User: The target is the DUF5069 domain-containing protein from a Verrucomicrobiota bacterium.

Target sequence: MRSACLPHHPAVAYLFLVRTMAPLDLTKTSPRSPRQELRGLCMLPRMIDIARAMLPGGDVGDYEIGREKTLSAVVLGVFGMSVRQFVQVVRDARTDDDVAEWLWPAATMPPDTLSTRLRGVTVSDVPAELRPEFQRLYSAEHPPDRLVFDVLDADDARAFARMA

Starting minibinder: MAFTRKERRKEIKKVLKKLKKKYREEIKEVKKEYKDKKEQEIKIKEIEEKFDKFEFMLFFIMGNH

Structure prediction before any mutation:
Amino acid sequence: MRSACLPHHPAVAYLFLVRTMAPLDLTKTSPRSPRQELRGLCMLPRMIDIARAMLPGGDVGDYEIGREKTLSAVVLGVFGMSVRQFVQVVRDARTDDDVAEWLWPAATMPPDTLSTRLRGVTVSDVPAELRPEFQRLYSAEHPPDRLVFDVLDADDARAFARMA
Amino acid sequence: MAFTRKERRKEIKKVLKKLKKKYREEIKEVKKEYKDKKEQEIKIKEIEEKFDKFEFMLFFIMGNH
């Protein structure tokens, strides 16, 4: 009458399921767009993908998060987190929402404020002193009404076009 | 051919360095030209706010690395 079959024990099954966020290989697939939002905060889904690429078995390729003076460093700063802490949160999460549940209580400011500032920024909104450098660095002249997020997405797409 | 992400990071750093130098020089000129400390502070604050807007835009651009 004993339930001696340990493979059916709920605690064992739960432990095998806890780590549902698999590593990513970002040399083979693009991370999500920086325009994508989690609870109204842009960049965060992309940062989760890059953190998954930092897990054992993953590969970040040329991508990174947390470099000083970058958008991802600003996002980490909203939650007062290091890169290492963020990667650990992602490692222990099953879903994007699990990550958000962990992060939001630590927020030092309303996280969606950043996205409100960026969502509609076009090439023509780039300061005139920076616009030539922006177009040079992204290797294309873009029409003035194109969103900056679209320019960044095109850059990701170019990185993987050779694989087709 | 297109810039790699590593090459782009290097170029953006150069752009930021040039902007910082430009705004430092503008602040120096304000300190020489304005004797009234209140008026001087207002002008410096205006320059610093302009630089902060440019720096934030560079952070946005660098978000694709």
């Amino acid at each position: 009458m004993r339930s001696a079959c340990l493979p059916h024990h709920p605690a064992v099954a739960y432990l095998f399921l806890v780590r549902t966020m698999a590593p990513l290989d970002l040399t083979k697939t693009s991370p999500r767009s920086p325009r994508q939002e989690l609870r109204g905060l842009c960049m965060l889904p992309r940062m989760i993908d890059i953190a998954r690429a930092m897990l054992p078995g993953g590969d970040v390729g040329d991508y990174e998060i947390g470099r000083e003076k970058t958008l991802s460093a600003v996002v980490l700063g909203v939650f007062g987190m290091s890169v290492r802490q963020f990667v650990q949160v992602v490692r222990d999460a099953r879903t994007d929402d699990d990550v958000a549940e962990w992060l939001w209580p630590a927020a030092t400011m309303p996280p969606d404020t950043l996205s409100t500032r960026l969502r509609g920024v076009t090439v023509s909104d780039v300061p005139a002193e920076l616009r030539p450098e922006f177009q040079r660095l992204y290797s294309a002249e873009h029409p003035p009404d194109r969103l900056v997020f679209d320019v960044l997405d095109a850059d990701d797409a170019r990185a993987f076009a050779r694989m087709a | 051919m297109a810039f790699t992400r590593k090459e782009r990071r290097k170029e953006i750093k150069k752009v930021l360095k040039k902007l910082k130098k430009k705004y430092r020089e503008e602040i120096k000129e304000v300190k020489k030209e304005y004797k009234d400390k209140k008026e001087q502070e207002i002008k410096i604050k205006e320059i610093e706010e302009k630089f902060d807007k440019f720096e934030f835009m560079l952070f946005f651009i660098m978000g694709n690395h």

Model: All structures and binding effects here are computed predictions that only experiments could confirm.

User: The first trial changes the binder by p.Arg5Trp and p.Glu55Arg. What happens?

Model: Arg5 forms salt bridges with target Asp155 and Asp156, and Glu55 with target Lys69. The pair is predicted to impair binding greatly. No reliable bound arrangement emerges, perhaps because tryptophan lacks the charge and Arg55 would repel that lysine.

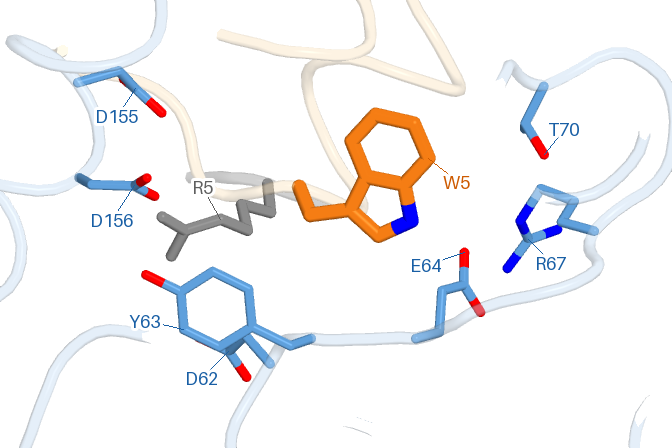
p.Arg5Trp overlaid on the earlier pose, old side chain gray and new orange, with target Asp155 and Asp156 in blue. Throughout, dashed lines are the polar contacts of just the one model drawn; some don't hold up in repeat predictions, and the text doesn't count them.

User: What about p.Ala2Ile with p.Phe54Leu?

Model: Ala2 grazes target Ser139, while Phe54 rests against target Pro127, Glu129 and Leu130. These changes are predicted to improve binding, giving the best design so far. Leu54 keeps the same partners, and Ile2 also brushes target Arg158 and Arg162. Leucine may fit more easily than a ring, but either change could be responsible.

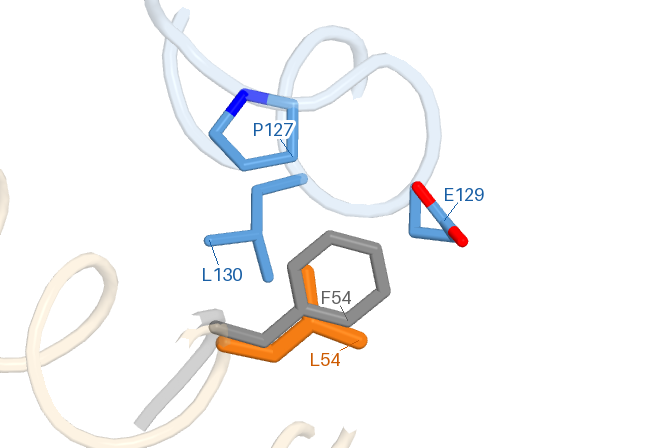
p.Phe54Leu beside target Pro127, Glu129 and Leu130.

User: Building on that, what does p.Arg8Met do?

Model: Arg8 lies against target Leu137 and Tyr138 and pairs with target Asp155. Replacing it is predicted to impair binding severely. Methionine preserves the packing, but both position 8 and binder Arg5 lose their bridges to that aspartate, suggesting that the charge matters.

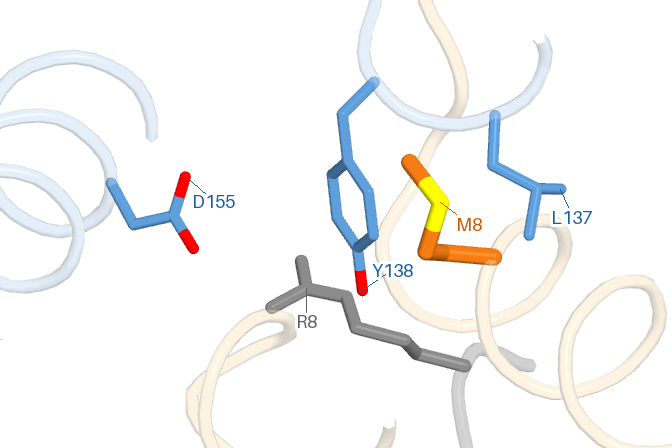
p.Arg8Met with target Leu137, Tyr138 and Asp155.

User: And p.Arg5Tyr, p.Phe56Leu and p.Phe59Tyr together?

Model: Arg5 bridges target Asp155 and Asp156, Phe56 touches target Leu118, and Phe59 meets target Lys69 and Thr70. This trial is predicted to impair binding. On the target, Tyr5 now hydrogen-bonds to Glu64, Leu56 meets Leu114, and Tyr59 adds Val74. The lost salt bridges are a plausible cause, though not an isolated one.

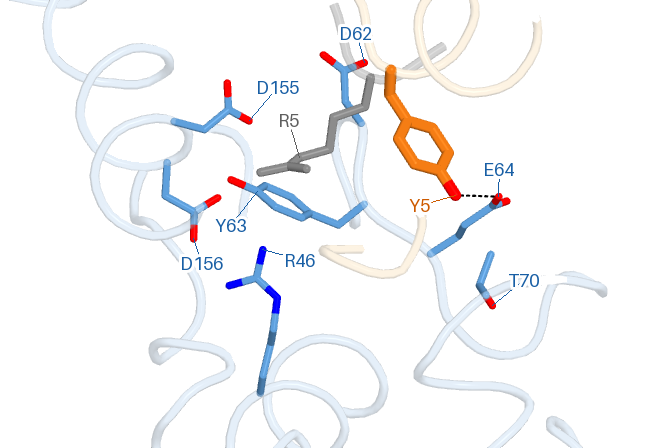
p.Arg5Tyr among target Glu64, Asp155 and Asp156.

User: How does p.Arg9Glu fare?

Model: Arg9 pairs with target Glu64 and hydrogen-bonds to the backbone of target Asp62. The charge reversal is predicted to impair binding. Glu9 loses both interactions and probably repels target Glu64.

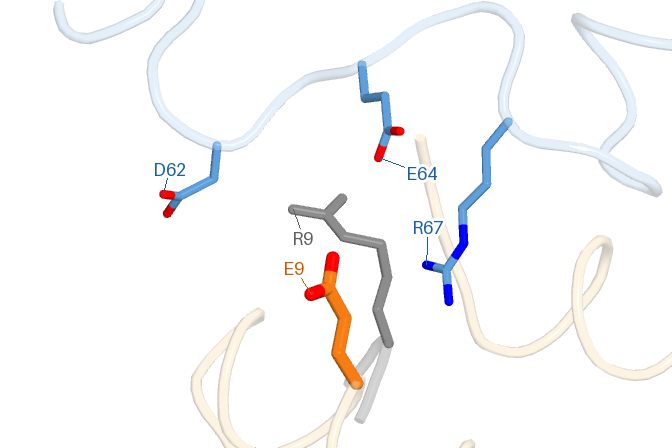
p.Arg9Glu near target Asp62, Glu64 and Arg67.

User: What about p.Phe60Asp with p.His65Phe?

Model: Phe60 nestles among target Leu71, Leu118, Val121, Val148 and Phe149, and His65 touches target Glu64 and Thr70. The combination is predicted to impair binding. Asp60 retains only target Leu71, while Phe65 moves to target Leu152. Putting a charge in a hydrophobic pocket is probably costly.

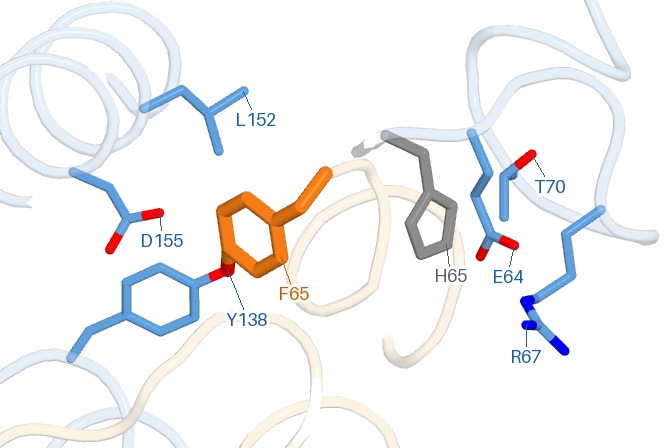
p.His65Phe with target Glu64, Thr70 and Leu152.

User: And p.Phe59His alone?

Model: Phe59 leans on Lys69 and Thr70 in a target loop. Histidine is predicted to improve binding and joins the best design so far. It keeps those neighbors, while target Lys69 switches its salt bridge from binder Glu55 to binder Asp52. A smaller, more polar ring may suit this polar loop.

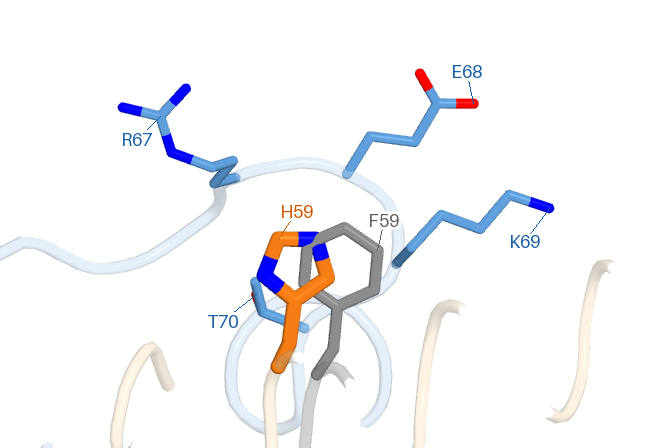
p.Phe59His against target Lys69 and Thr70.

User: What follows from p.Val15Ala, p.Phe56Trp and p.Phe60Trp?

Model: Val15 touches target Glu133, and both phenylalanines contact target Leu71 and Leu118. Together the changes are predicted to impair binding. Ala15 keeps its partner, and the tryptophans stay on the hydrophobic surface, although Trp56 loses target Thr70 and Trp60 trades target Leu71 for Val121. Crowding is possible, but the contacts give no clear explanation.

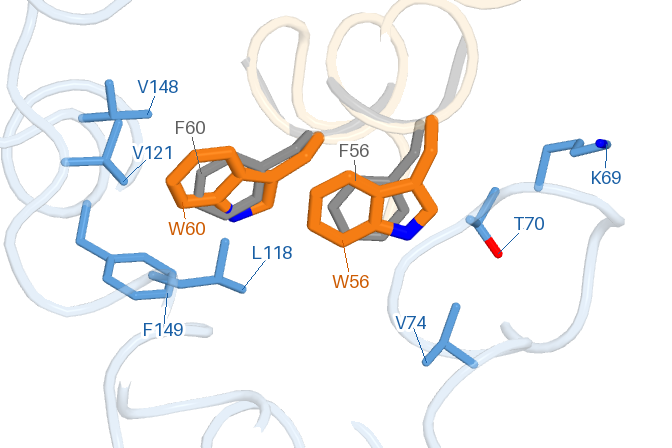
p.Phe60Trp and p.Phe56Trp around target Val74, Leu118 and Phe149.

User: How about p.Glu55Pro with p.Gly63Ser?

Model: Glu55, in the binder's second helix, lies against target Lys69, and Gly63 skims target Tyr138 and Leu152. This pair is predicted to impair binding sharply. The binder cannot be placed with confidence, possibly because proline disrupts that helix.

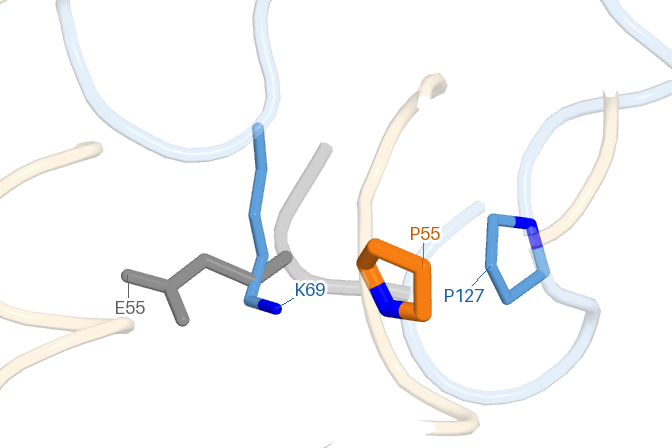
p.Glu55Pro with target Lys69 and Pro127.

User: And p.Phe3Gln, p.Phe60Val and p.His65Ala?

Model: Phe3 touches target Leu137, Phe60 fills the hydrophobic pocket, and His65 contacts target Pro34, Met43 and Thr70 through Ser72. The set is predicted to impair binding. The binder shifts, Gln3 hardly reaches its partner, and Val60 meets only target Val148 and Val151, though Ala65 keeps backbone bonds to target Leu71 and Ser72. Valine may underfill the pocket.

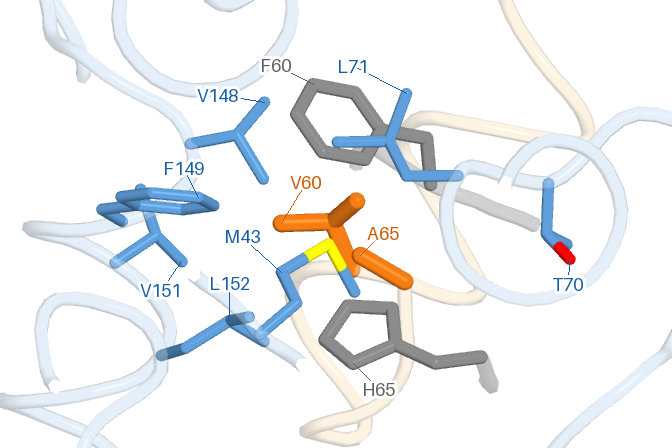
p.His65Ala and p.Phe60Val near target Leu71, Val148 and Val151.

User: What do p.Leu54Ile, p.Met62Ile and p.Gly63Ser do?

Model: Leu54 covers target Pro127, Glu129 and Leu130, Met62 touches target Leu137, and Gly63 makes only glancing contact. They are predicted to impair binding when changed this way. Ile54 loses target Pro127, Ile62 adds target Phe134 and Tyr138, and Ser63 grazes target Thr70. Beta-branched isoleucines may suit the helix less well, but the cause is unresolved.

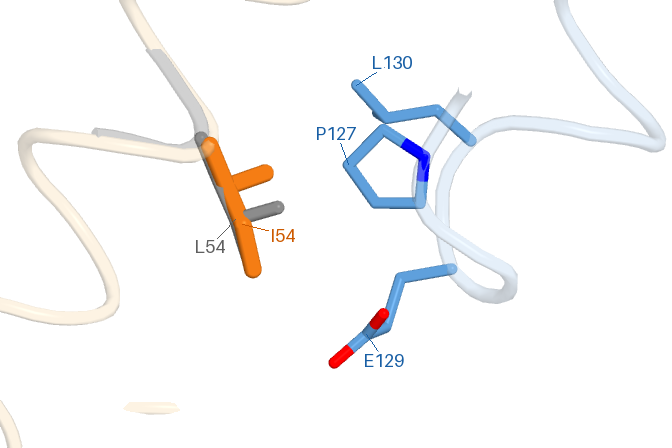
p.Leu54Ile beside target Pro127, Glu129 and Leu130.

User: What about p.Phe56Lys, p.Leu58Ile and p.His59Tyr?

Model: Phe56 contacts target Thr70, Leu71, Val74 and Leu118, Leu58 touches target Leu130, and His59 meets target Lys69 and Thr70. Relative to the best design so far, this trial is predicted to impair binding. Ile58 and Tyr59 keep their partners, but Lys56 finds no lasting contact, which points toward lost hydrophobic packing.

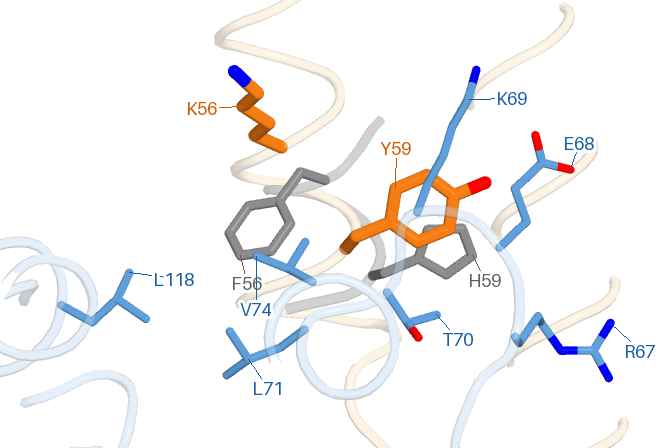
p.His59Tyr and p.Phe56Lys with target Lys69, Thr70, Val74 and Leu118.

User: And p.Lys53Tyr?

Model: Lys53 has no consistent target partner. Predicted binding stays about the same, so the change is not kept. Tyr53 merely brushes target Pro127, probably too lightly to matter.

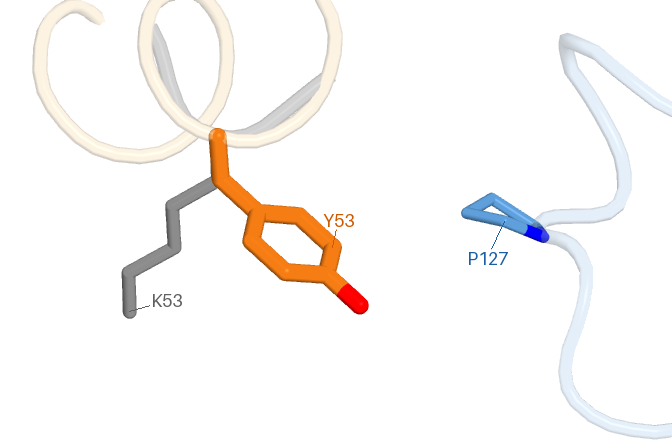
p.Lys53Tyr near target Pro127.

User: How do p.Val15Thr and p.Leu19Gly fare?

Model: In the binder's first helix, Val15 touches target Glu133, and Leu19 just reaches target Glu129 and Leu130. The changes are predicted to impair binding greatly. No dependable complex emerges. With so little direct contact at stake, a destabilized binder helix may be the reason.

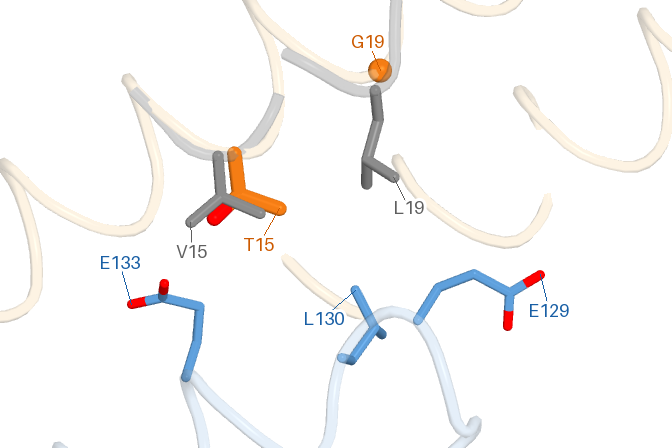
p.Val15Thr and p.Leu19Gly overlaid on the earlier pose, with target Glu129, Leu130 and Glu133.

User: What about p.Arg5Lys, p.Lys53Tyr and p.His65Gly?

Model: Here Arg5 bridges target Asp156, Lys53 lacks a partner, and His65 touches target Pro34 and Met43 while its backbone bonds to target Thr70 through Ser72. The trio is predicted to improve binding and becomes part of the best design so far. Lys5 bridges both target Asp155 and Asp156, Tyr53 rests on target Pro127, and Gly65 keeps backbone bonds to target Thr70 and Ser72. Since Tyr53 alone makes little difference, better charge pairing or a more flexible tail may explain the gain.

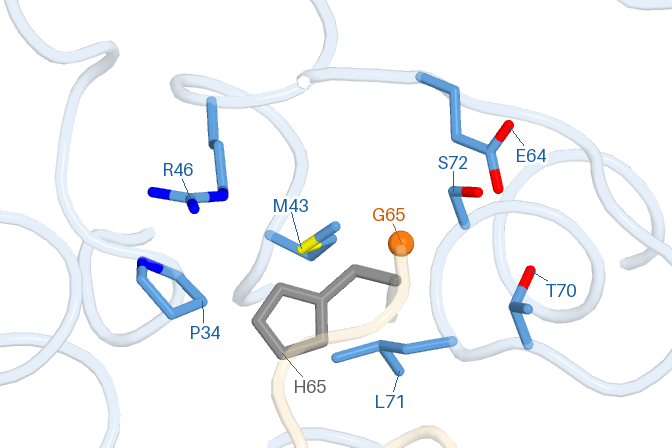
p.His65Gly among target Pro34, Met43, Thr70 and Ser72.

User: And p.Lys5Arg with p.Arg9Glu?

Model: Lys5 pairs with target Asp155 and Asp156, and Arg9 with target Glu64. This trial is predicted to impair binding severely. Arg5 leaves those aspartates for target Glu64, while Glu9 pairs with target Arg67. Binder Arg8 also loses its packing, so the new bridges apparently fail to replace the old network.

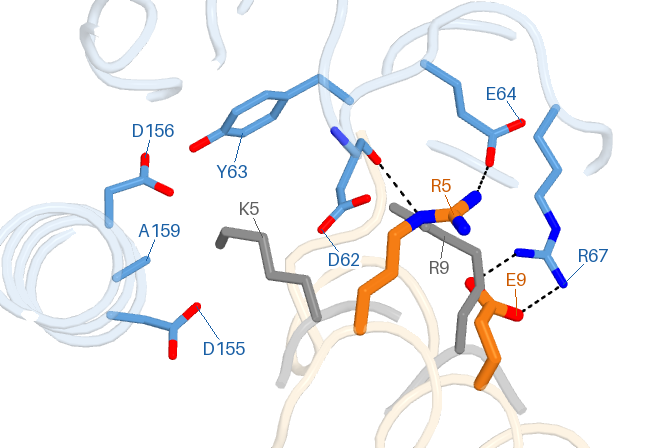
p.Lys5Arg and p.Arg9Glu with target Glu64, Arg67, Asp155 and Asp156.

User: Which design is best overall?

Model: It carries p.Ala2Ile, p.Arg5Lys, p.Lys53Tyr, p.Phe54Leu, p.Phe59His and p.His65Gly. Together they are predicted to improve binding greatly over the start, with a confidently modelled interface.

Final sequence: MIFTKKERRKEIKKVLKKLKKKYREEIKEVKKEYKDKKEQEIKIKEIEEKFDYLEFMLHFIMGNG

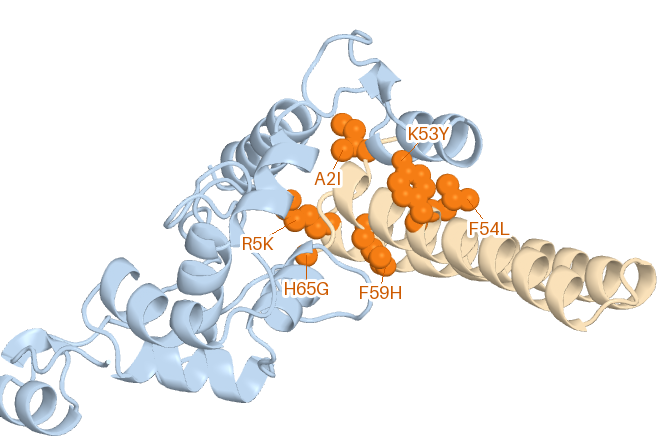
The final complex, target pale blue and binder pale orange, with changed side chains as orange spheres.

User: What does this target want from a binder?

Model: The predictions favor positive charges on the binder's first helix: Lys5 and Arg8 facing the target's Asp155 and Asp156 patch, and Arg9 facing target Glu64. On the second helix, they favor Phe56 and Phe60 against the hydrophobic surface around target Leu71 and Leu118, Leu54 by target Pro127 and Leu130, and polar His59 by target Lys69 and Thr70. Binder position 65 can hold on through its backbone alone.

They disfavor removing or reversing those positive charges. Judging less certainly from combined changes, they also disfavor charged or differently sized residues at binder positions 56 and 60, and proline or glycine within the binder's helices.